Mutating a nanobody against a Campylobacter RNA-binding protein

The target is an RNA-binding protein from Campylobacter: MIKEFLKQYAMLIAEYPEKVTIEEIQHEDNFVEIIITADKSDTGKLIGRDGRIINAIKTVISAYKSKNKTSYKVNIKALEE

The starting nanobody, numbered sequentially along its chain, is: QVQLQESGGGSVQPGGSLTLSCAASGYIYNIYEMGWFRQAPGKENEGVAAIKLEGGSTTYADSVKGRFTISRDNAKDTVYLRMNSLKPEDTAIYYCASLEVDEEELSATLYWGQGTQVTVSS

In silico complex, binder last:
Amino acid sequence: MIKEFLKQYAMLIAEYPEKVTIEEIQHEDNFVEIIITADKSDTGKLIGRDGRIINAIKTVISAYKSKNKTSYKVNIKALEE
Amino acid sequence: QVQLQESGGGSVQPGGSLTLSCAASGYIYNIYEMGWFRQAPGKENEGVAAIKLEGGSTTYADSVKGRFTISRDNAKDTVYLRMNSLKPEDTAIYYCASLEVDEEELSATLYWGQGTQVTVSS
């Protein structure tokens, strides 16, 4: 599933992979929200216009044999506080 | 927050042409890339063409190169897929998709349109 792929990508990139956690929230209308929490020093590495999360999303939509088109929002949050 | 509206689908004979449109509305200022995917009955979803809104670089599936052209309106809210030399194997539902990146909120979002049918048959 996309959650598992995104966690693997985040852990591969992170300086502190042991702090990476992931949460999936399913909404109506085929919309899924994914929240990746990581050390603050790692959060900027995960998001960017040519960043790893963009590529992970593209990989998943190319690999899925889904008949329903699911929209995704991926948020990165710092593990502090 | 982004809505995508496809139009321009229909039925044509082999060798014919169609142009699909995808209009984006809502909060569109973070759109990084827009593109077209297609899915025929019983087949996997296939990327067809994409355009990055910054710089305008395009990519195409090998199966459509030379026949299809993706372009966008300078206003950044509509993309087009001009399809020439259509073949029966191009028959599918064509979906518009947009990919947003918000570096301040640390988010990336994928939206899909509703799809428009293209049928190529004799």

The structures and binding effects described here may be plausible, but all are computed and none is measured.

Problem: In the starting design, our parent, CDR3 residue L99 rests against target helix residue I54. Does L99->I make the binder stick better?

Solution: No, predicted binding stays roughly where it was, and the parent stands. I99 keeps the I54 contact and also reaches target K58. The two isomers probably cover this surface about equally well.

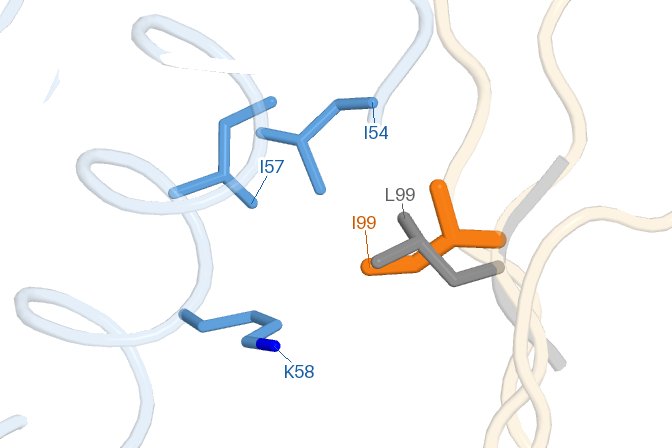
L99->I near target I54, I57 and K58, with the old side chain gray, the new one orange and the target blue. Here and below, any dashes link polar atoms that lie close in one sampled model; the discussion ignores those that don't recur across predictions.

Problem: Binder E54 in CDR2 forms a salt bridge with target R49, and S107 in CDR3 lies against target N75. Would ordering E54->I with S107->L give a better binder?

Solution: No, a worse binder is predicted, and the model cannot place it reliably. Both mutations put hydrocarbon beside polar partners, so either could be responsible.

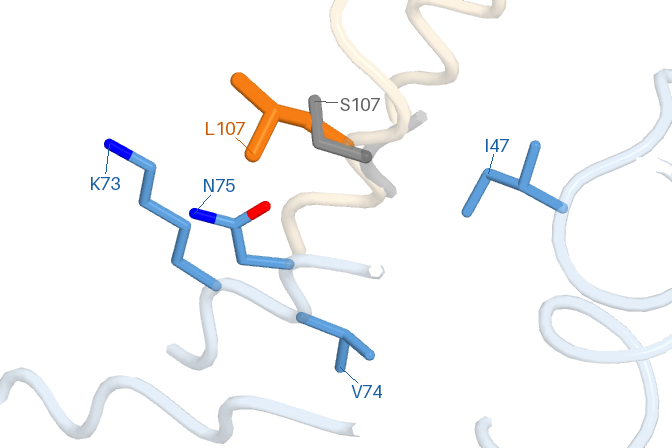
S107->L near target I47, K73, V74 and N75.

Problem: CDR3 residue T109 lies against K73 on a target strand. Does T109->V turn this into a better or a worse binder?

Solution: A worse binder, by prediction. V109 still touches K73, so the contacts do not explain the drop. Valine has nearly the shape of threonine, which suggests that the hydroxyl is useful here.

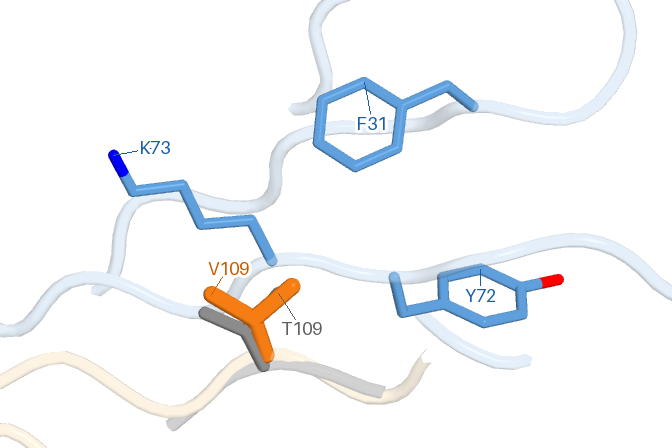
T109->V near target F31, Y72 and K73.

Problem: Binder E33 in CDR1 forms a salt bridge with target K58. E103 in CDR3 touches target G48 and hydrogen-bonds to the R49 backbone. How does E33->L with E103->Y affect recognition?

Solution: Predicted recognition suffers badly, and no dependable binding arrangement emerges. Removing two acids that face a positively charged region may be the cause, though their effects cannot be separated.

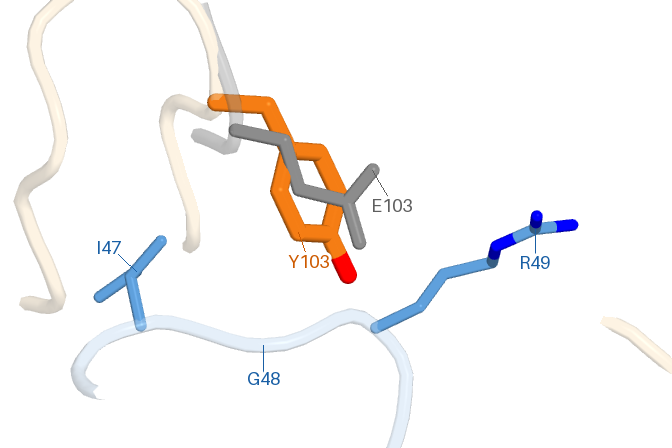
E103->Y near target I47, G48 and R49.

Problem: Binder E54 pairs with target R49, while E105 in CDR3 only grazes target I76. Does E54->M with E105->Y make the binder stick better?

Solution: No, it makes predicted binding worse. M54 finds no lasting partner, and Y105 still just brushes I76. Binder E103 gains contact with R49, while L110 loses target I57. The candidate seems to surrender a salt bridge for little in return.

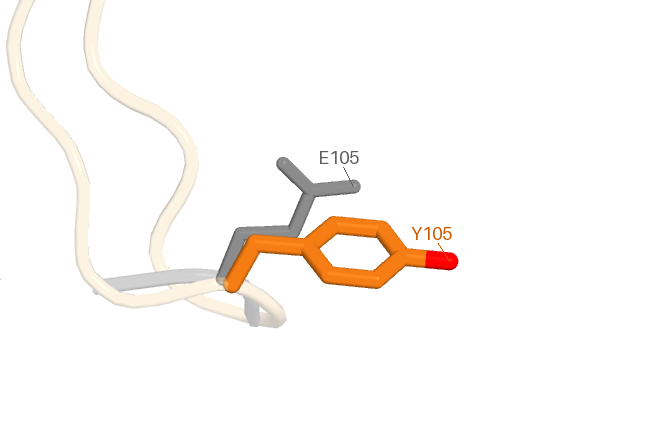
E105->Y, with no target residue close enough to be drawn.

Problem: Besides the E54 bridge to target R49, the binder has L99 on target I54. Its CDR3 residue L106 touches target I47 and I76 and pairs backbones with I76. Would ordering E54->N, L99->M and L106->W give a better binder?

Solution: No, the model expects a worse one. N54 holds no stable contact, although binder E103 now bridges to R49. M99 touches I54 and I57. W106 trades I47 for target T43 and keeps its I76 contacts. The lost acid or the bulky indole may be costly, but no mutation is isolated.

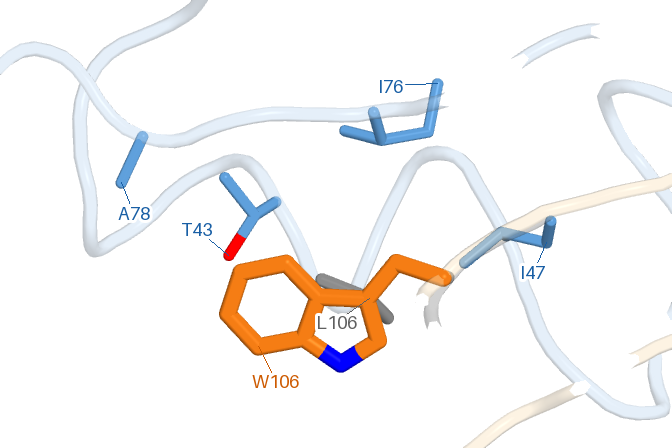
L106->W near target T43, I47, I76 and A78.

Problem: I31 in the binder's CDR1 has no consistent contact with the target. Does I31->P make a better or a worse binder?

Solution: Neither; it stays comparable in the prediction, and the parent is kept. P31 only skims target R49. The position is probably too peripheral for proline's rigidity to matter much.

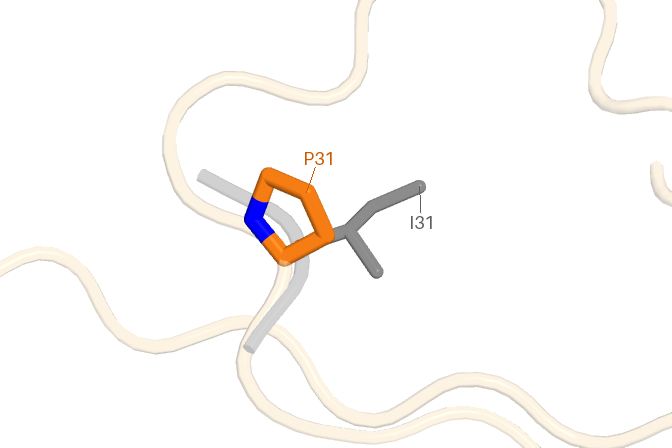
I31->P, with no target residue near enough to appear.

Problem: In CDR3, L99 touches target I54, E103 meets the G48 and R49 loop, and L106 touches I47 and I76. What do L99->V, E103->D and L106->I together do to recognition?

Solution: Recognition is predicted to suffer greatly, with no trustworthy placement. Each mutation is conservative, but two shorten a side chain and the third moves a branch toward the backbone. Together they may spoil the fit of CDR3.

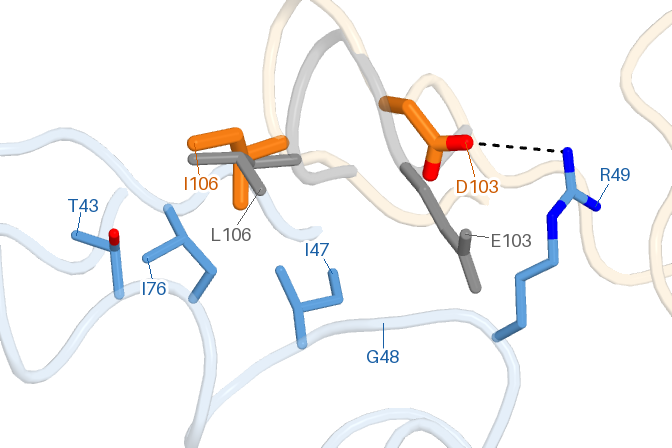
L106->I and E103->D near target T43, I47, G48, R49 and I76.

Problem: Binder E103 hydrogen-bonds to the backbone of target R49, and A108 in CDR3 pairs its backbone with target V74. Does E103->D with A108->K make the binder stick better?

Solution: No, predicted binding is far worse, and the complex is uncertain. Lysine would likely push a charge toward the target's isoleucines. The shorter acid, shared with the previous candidate, is also a suspect.

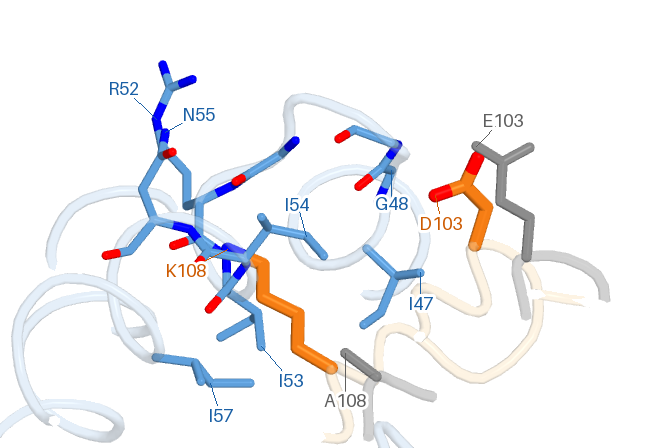
A108->K and E103->D laid onto the parent's pose, near target I47, R49, I53, I54 and I57.

Problem: Binder Y32 in CDR1 lies against target R49 and hydrogen-bonds to its backbone. L110 in CDR3 covers target I57 and I61 and pairs backbones with Y72. Would ordering Y32->D with L110->I give a better binder?

Solution: No, a much worse one is expected, and the model settles on no convincing complex. Losing the aromatic ring or reshaping the side chain at 110 could each disrupt packing.

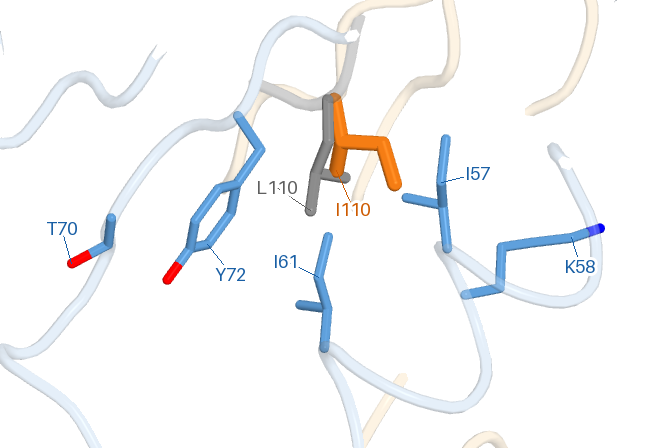
L110->I near target I57, K58, I61, T70 and Y72.

Problem: Binder L110 sits on target I57 and I61 while pairing backbones with Y72. Does L110->A alone make a better or a worse binder?

Solution: A worse binder, the model predicts. A110 keeps the backbone hydrogen bond but loses both isoleucines. This suggests that the hydrophobic side chain contributes something that backbone pairing cannot replace.

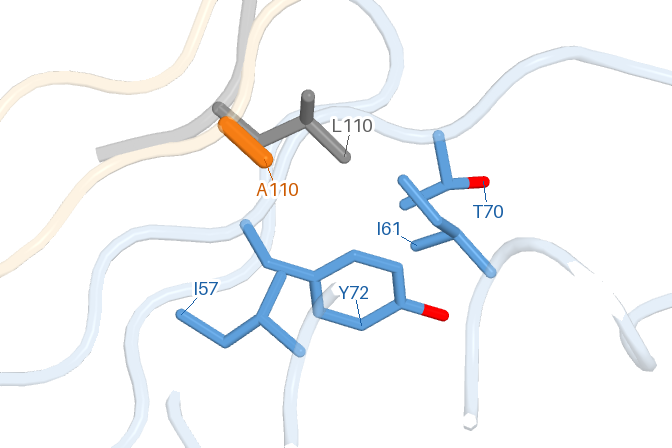
L110->A near target I57, I61, T70 and Y72.

Problem: Binder E33 pairs with target K58, and L99 rests on target I54. How does E33->N with L99->F affect recognition?

Solution: Predicted recognition falls sharply, leaving no reliable arrangement. Asparagine cannot form the salt bridge, and phenylalanine may crowd the helix. Both candidates lacking E33 fare very poorly, though each carries another mutation.

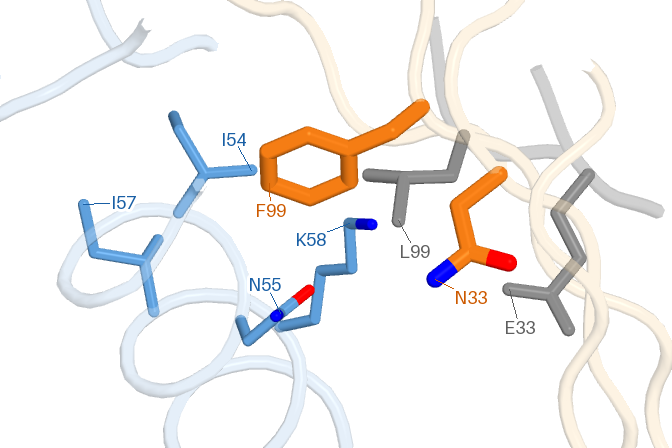
L99->F and E33->N near target I54, N55, I57 and K58.

Problem: CDR3 residue D102 has no regular target partner, and S107 touches target N75. Does D102->Q with S107->R make the binder stick better?

Solution: No, computed binding is much worse, and its placement is doubtful. Arginine may be unwelcome near target K73 and K77, and removing an acid makes the loop more positive still.

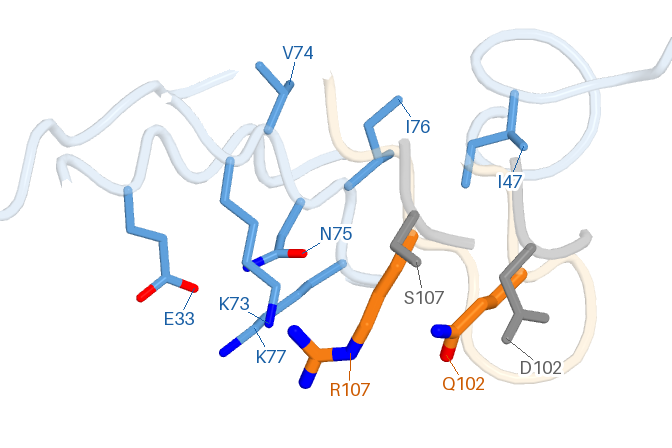
S107->R and D102->Q near target K73, V74, N75, I76 and K77.

Problem: CDR3 residue V101 touches target I54, and A108 makes only its backbone bond with target V74. Would ordering V101->R with A108->V give a better binder?

Solution: Yes, a better binder is predicted, and it becomes the parent. R101 lies along target R49 and I54 and hydrogen-bonds to the R49 backbone. Binder Y32 and E103 lose their bonds to that backbone, and L99 leaves I54. V108 keeps the V74 bond and now touches target I53, I54 and I57. Filling that hydrophobic patch plausibly helps, but the arginine may contribute too.

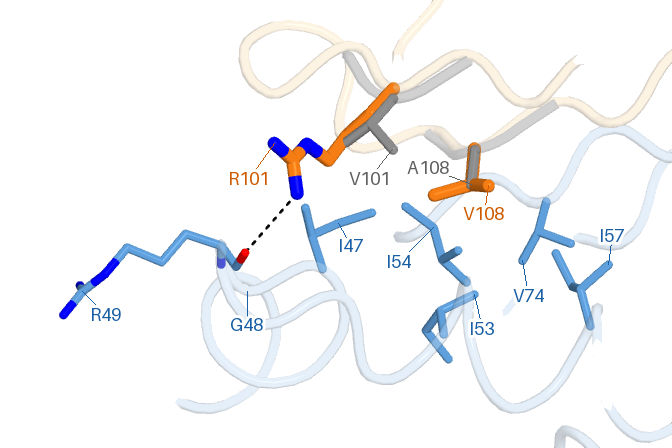
A108->V and V101->R near target G48, R49, I53, I54, I57 and V74.

Problem: In this parent, binder L110 touches target I61 and pairs backbones with Y72, but no longer reaches I57. Does L110->F make a better or a worse binder?

Solution: A better binder in the model, so F110 is carried forward. The ring spans I57 and I61 and keeps the backbone bond. Framework Q39 gains a hydrogen bond to the backbone of target S66, framework N45 gains one to target K69, and L99 returns to I54. Considered alongside alanine, this suggests that the site rewards hydrophobic bulk.

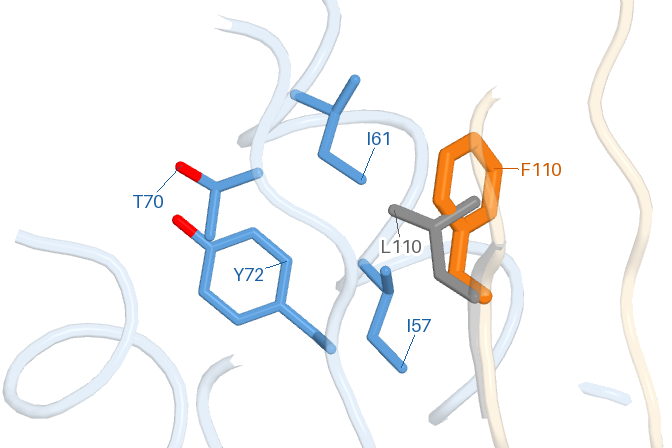
L110->F near target I57, I61, T70 and Y72.

Problem: Binder L106 now touches target I47 and pairs backbones with I76, while S107 lies against N75. What does L106->K with S107->T do to recognition?

Solution: Predicted recognition suffers severely, so the parent stays. K106 keeps the backbone bond and touches target T43 and I76 in place of I47. T107 touches K73 as well as N75, and V108 gains contact with I53. The binder loses the Q39 bond to S66 and a salt bridge from E105 to K73. Threonine may disturb that bridge, though the contacts hardly account for so large a drop.

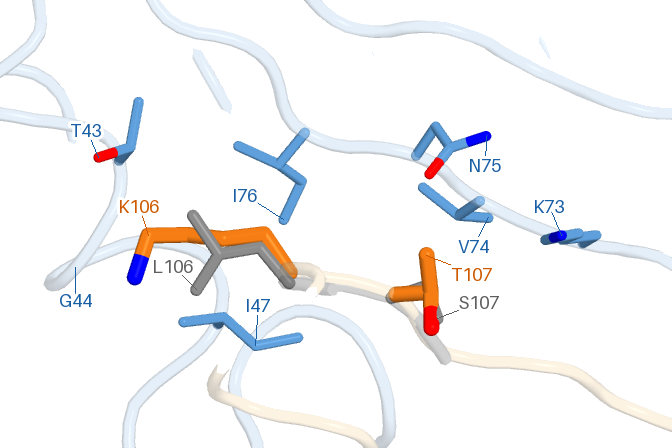
L106->K and S107->T near target T43, I47, K73, N75 and I76.

Problem: In CDR3, L99 touches target I54, L106 touches I47 and pairs backbones with I76, and Y111 rests on target F31. Do L99->I, L106->K and Y111->V together make the binder stick better?

Solution: Yes, predicted binding improves, and all three are kept. I99 stays on I54, and K106 moves to target T43 with its backbone bond intact. V111 only grazes target S71, and binder T109 loses contact with F31. The contacts do not explain the gain, and no single mutation can claim it. Lysine is evidently tolerated at 106, which casts more suspicion on S107->T in the previous candidate.

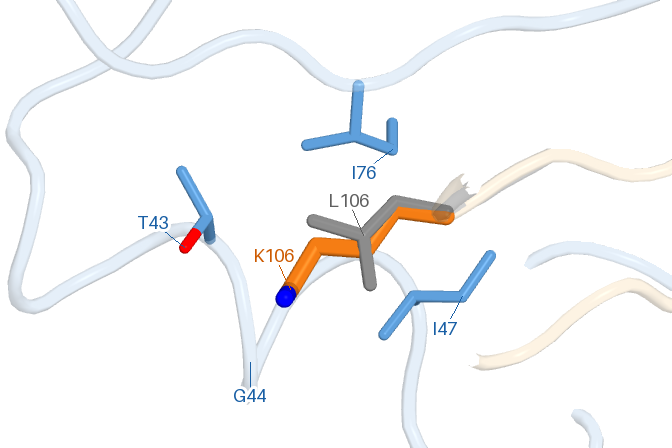
L106->K near target T43, G44, I47 and I76.

This candidate is the best overall, with a confidently modelled interface and far better predicted binding than the start: QVQLQESGGGSVQPGGSLTLSCAASGYIYNIYEMGWFRQAPGKENEGVAAIKLEGGSTTYADSVKGRFTISRDNAKDTVYLRMNSLKPEDTAIYYCASIERDEEEKSVTFVWGQGTQVTVSS

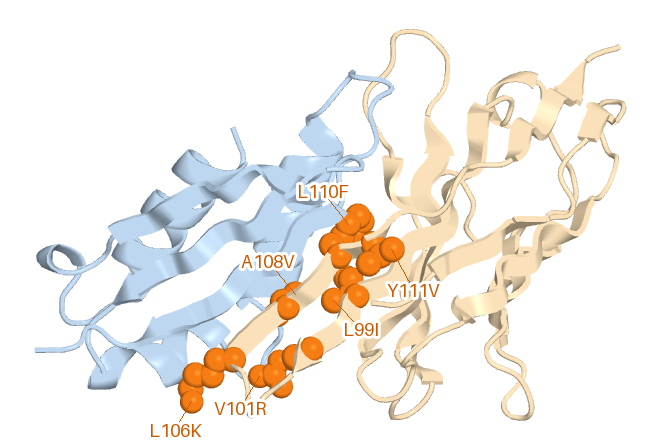
The final complex, with the target pale blue, the binder pale orange and side chains that differ from the start as orange spheres.

The predictions favor a CDR3 that runs along the target's strand, with binder positions 106, 108 and 110 pairing backbones with I76, V74 and Y72. The target's helical isoleucines call for hydrophobic side chains: leucine or isoleucine at 99, valine at 108 and, most clearly, phenylalanine at 110. Framework F37 and W112 add cover on target I61.

Around this core, the favored design uses polar groups. Binder E33 and E105 pair with target K58 and K73, R101 bonds to the G48 backbone, and Q39 and N45 hold the loop from target Y64 to K69.

The predictions argue against shrinking 110 to alanine or replacing T109 with valine. Less certainly, since these changes always come with others, they discourage replacing binder E33, E54 or E103, enlarging S107, or placing lysine at 108.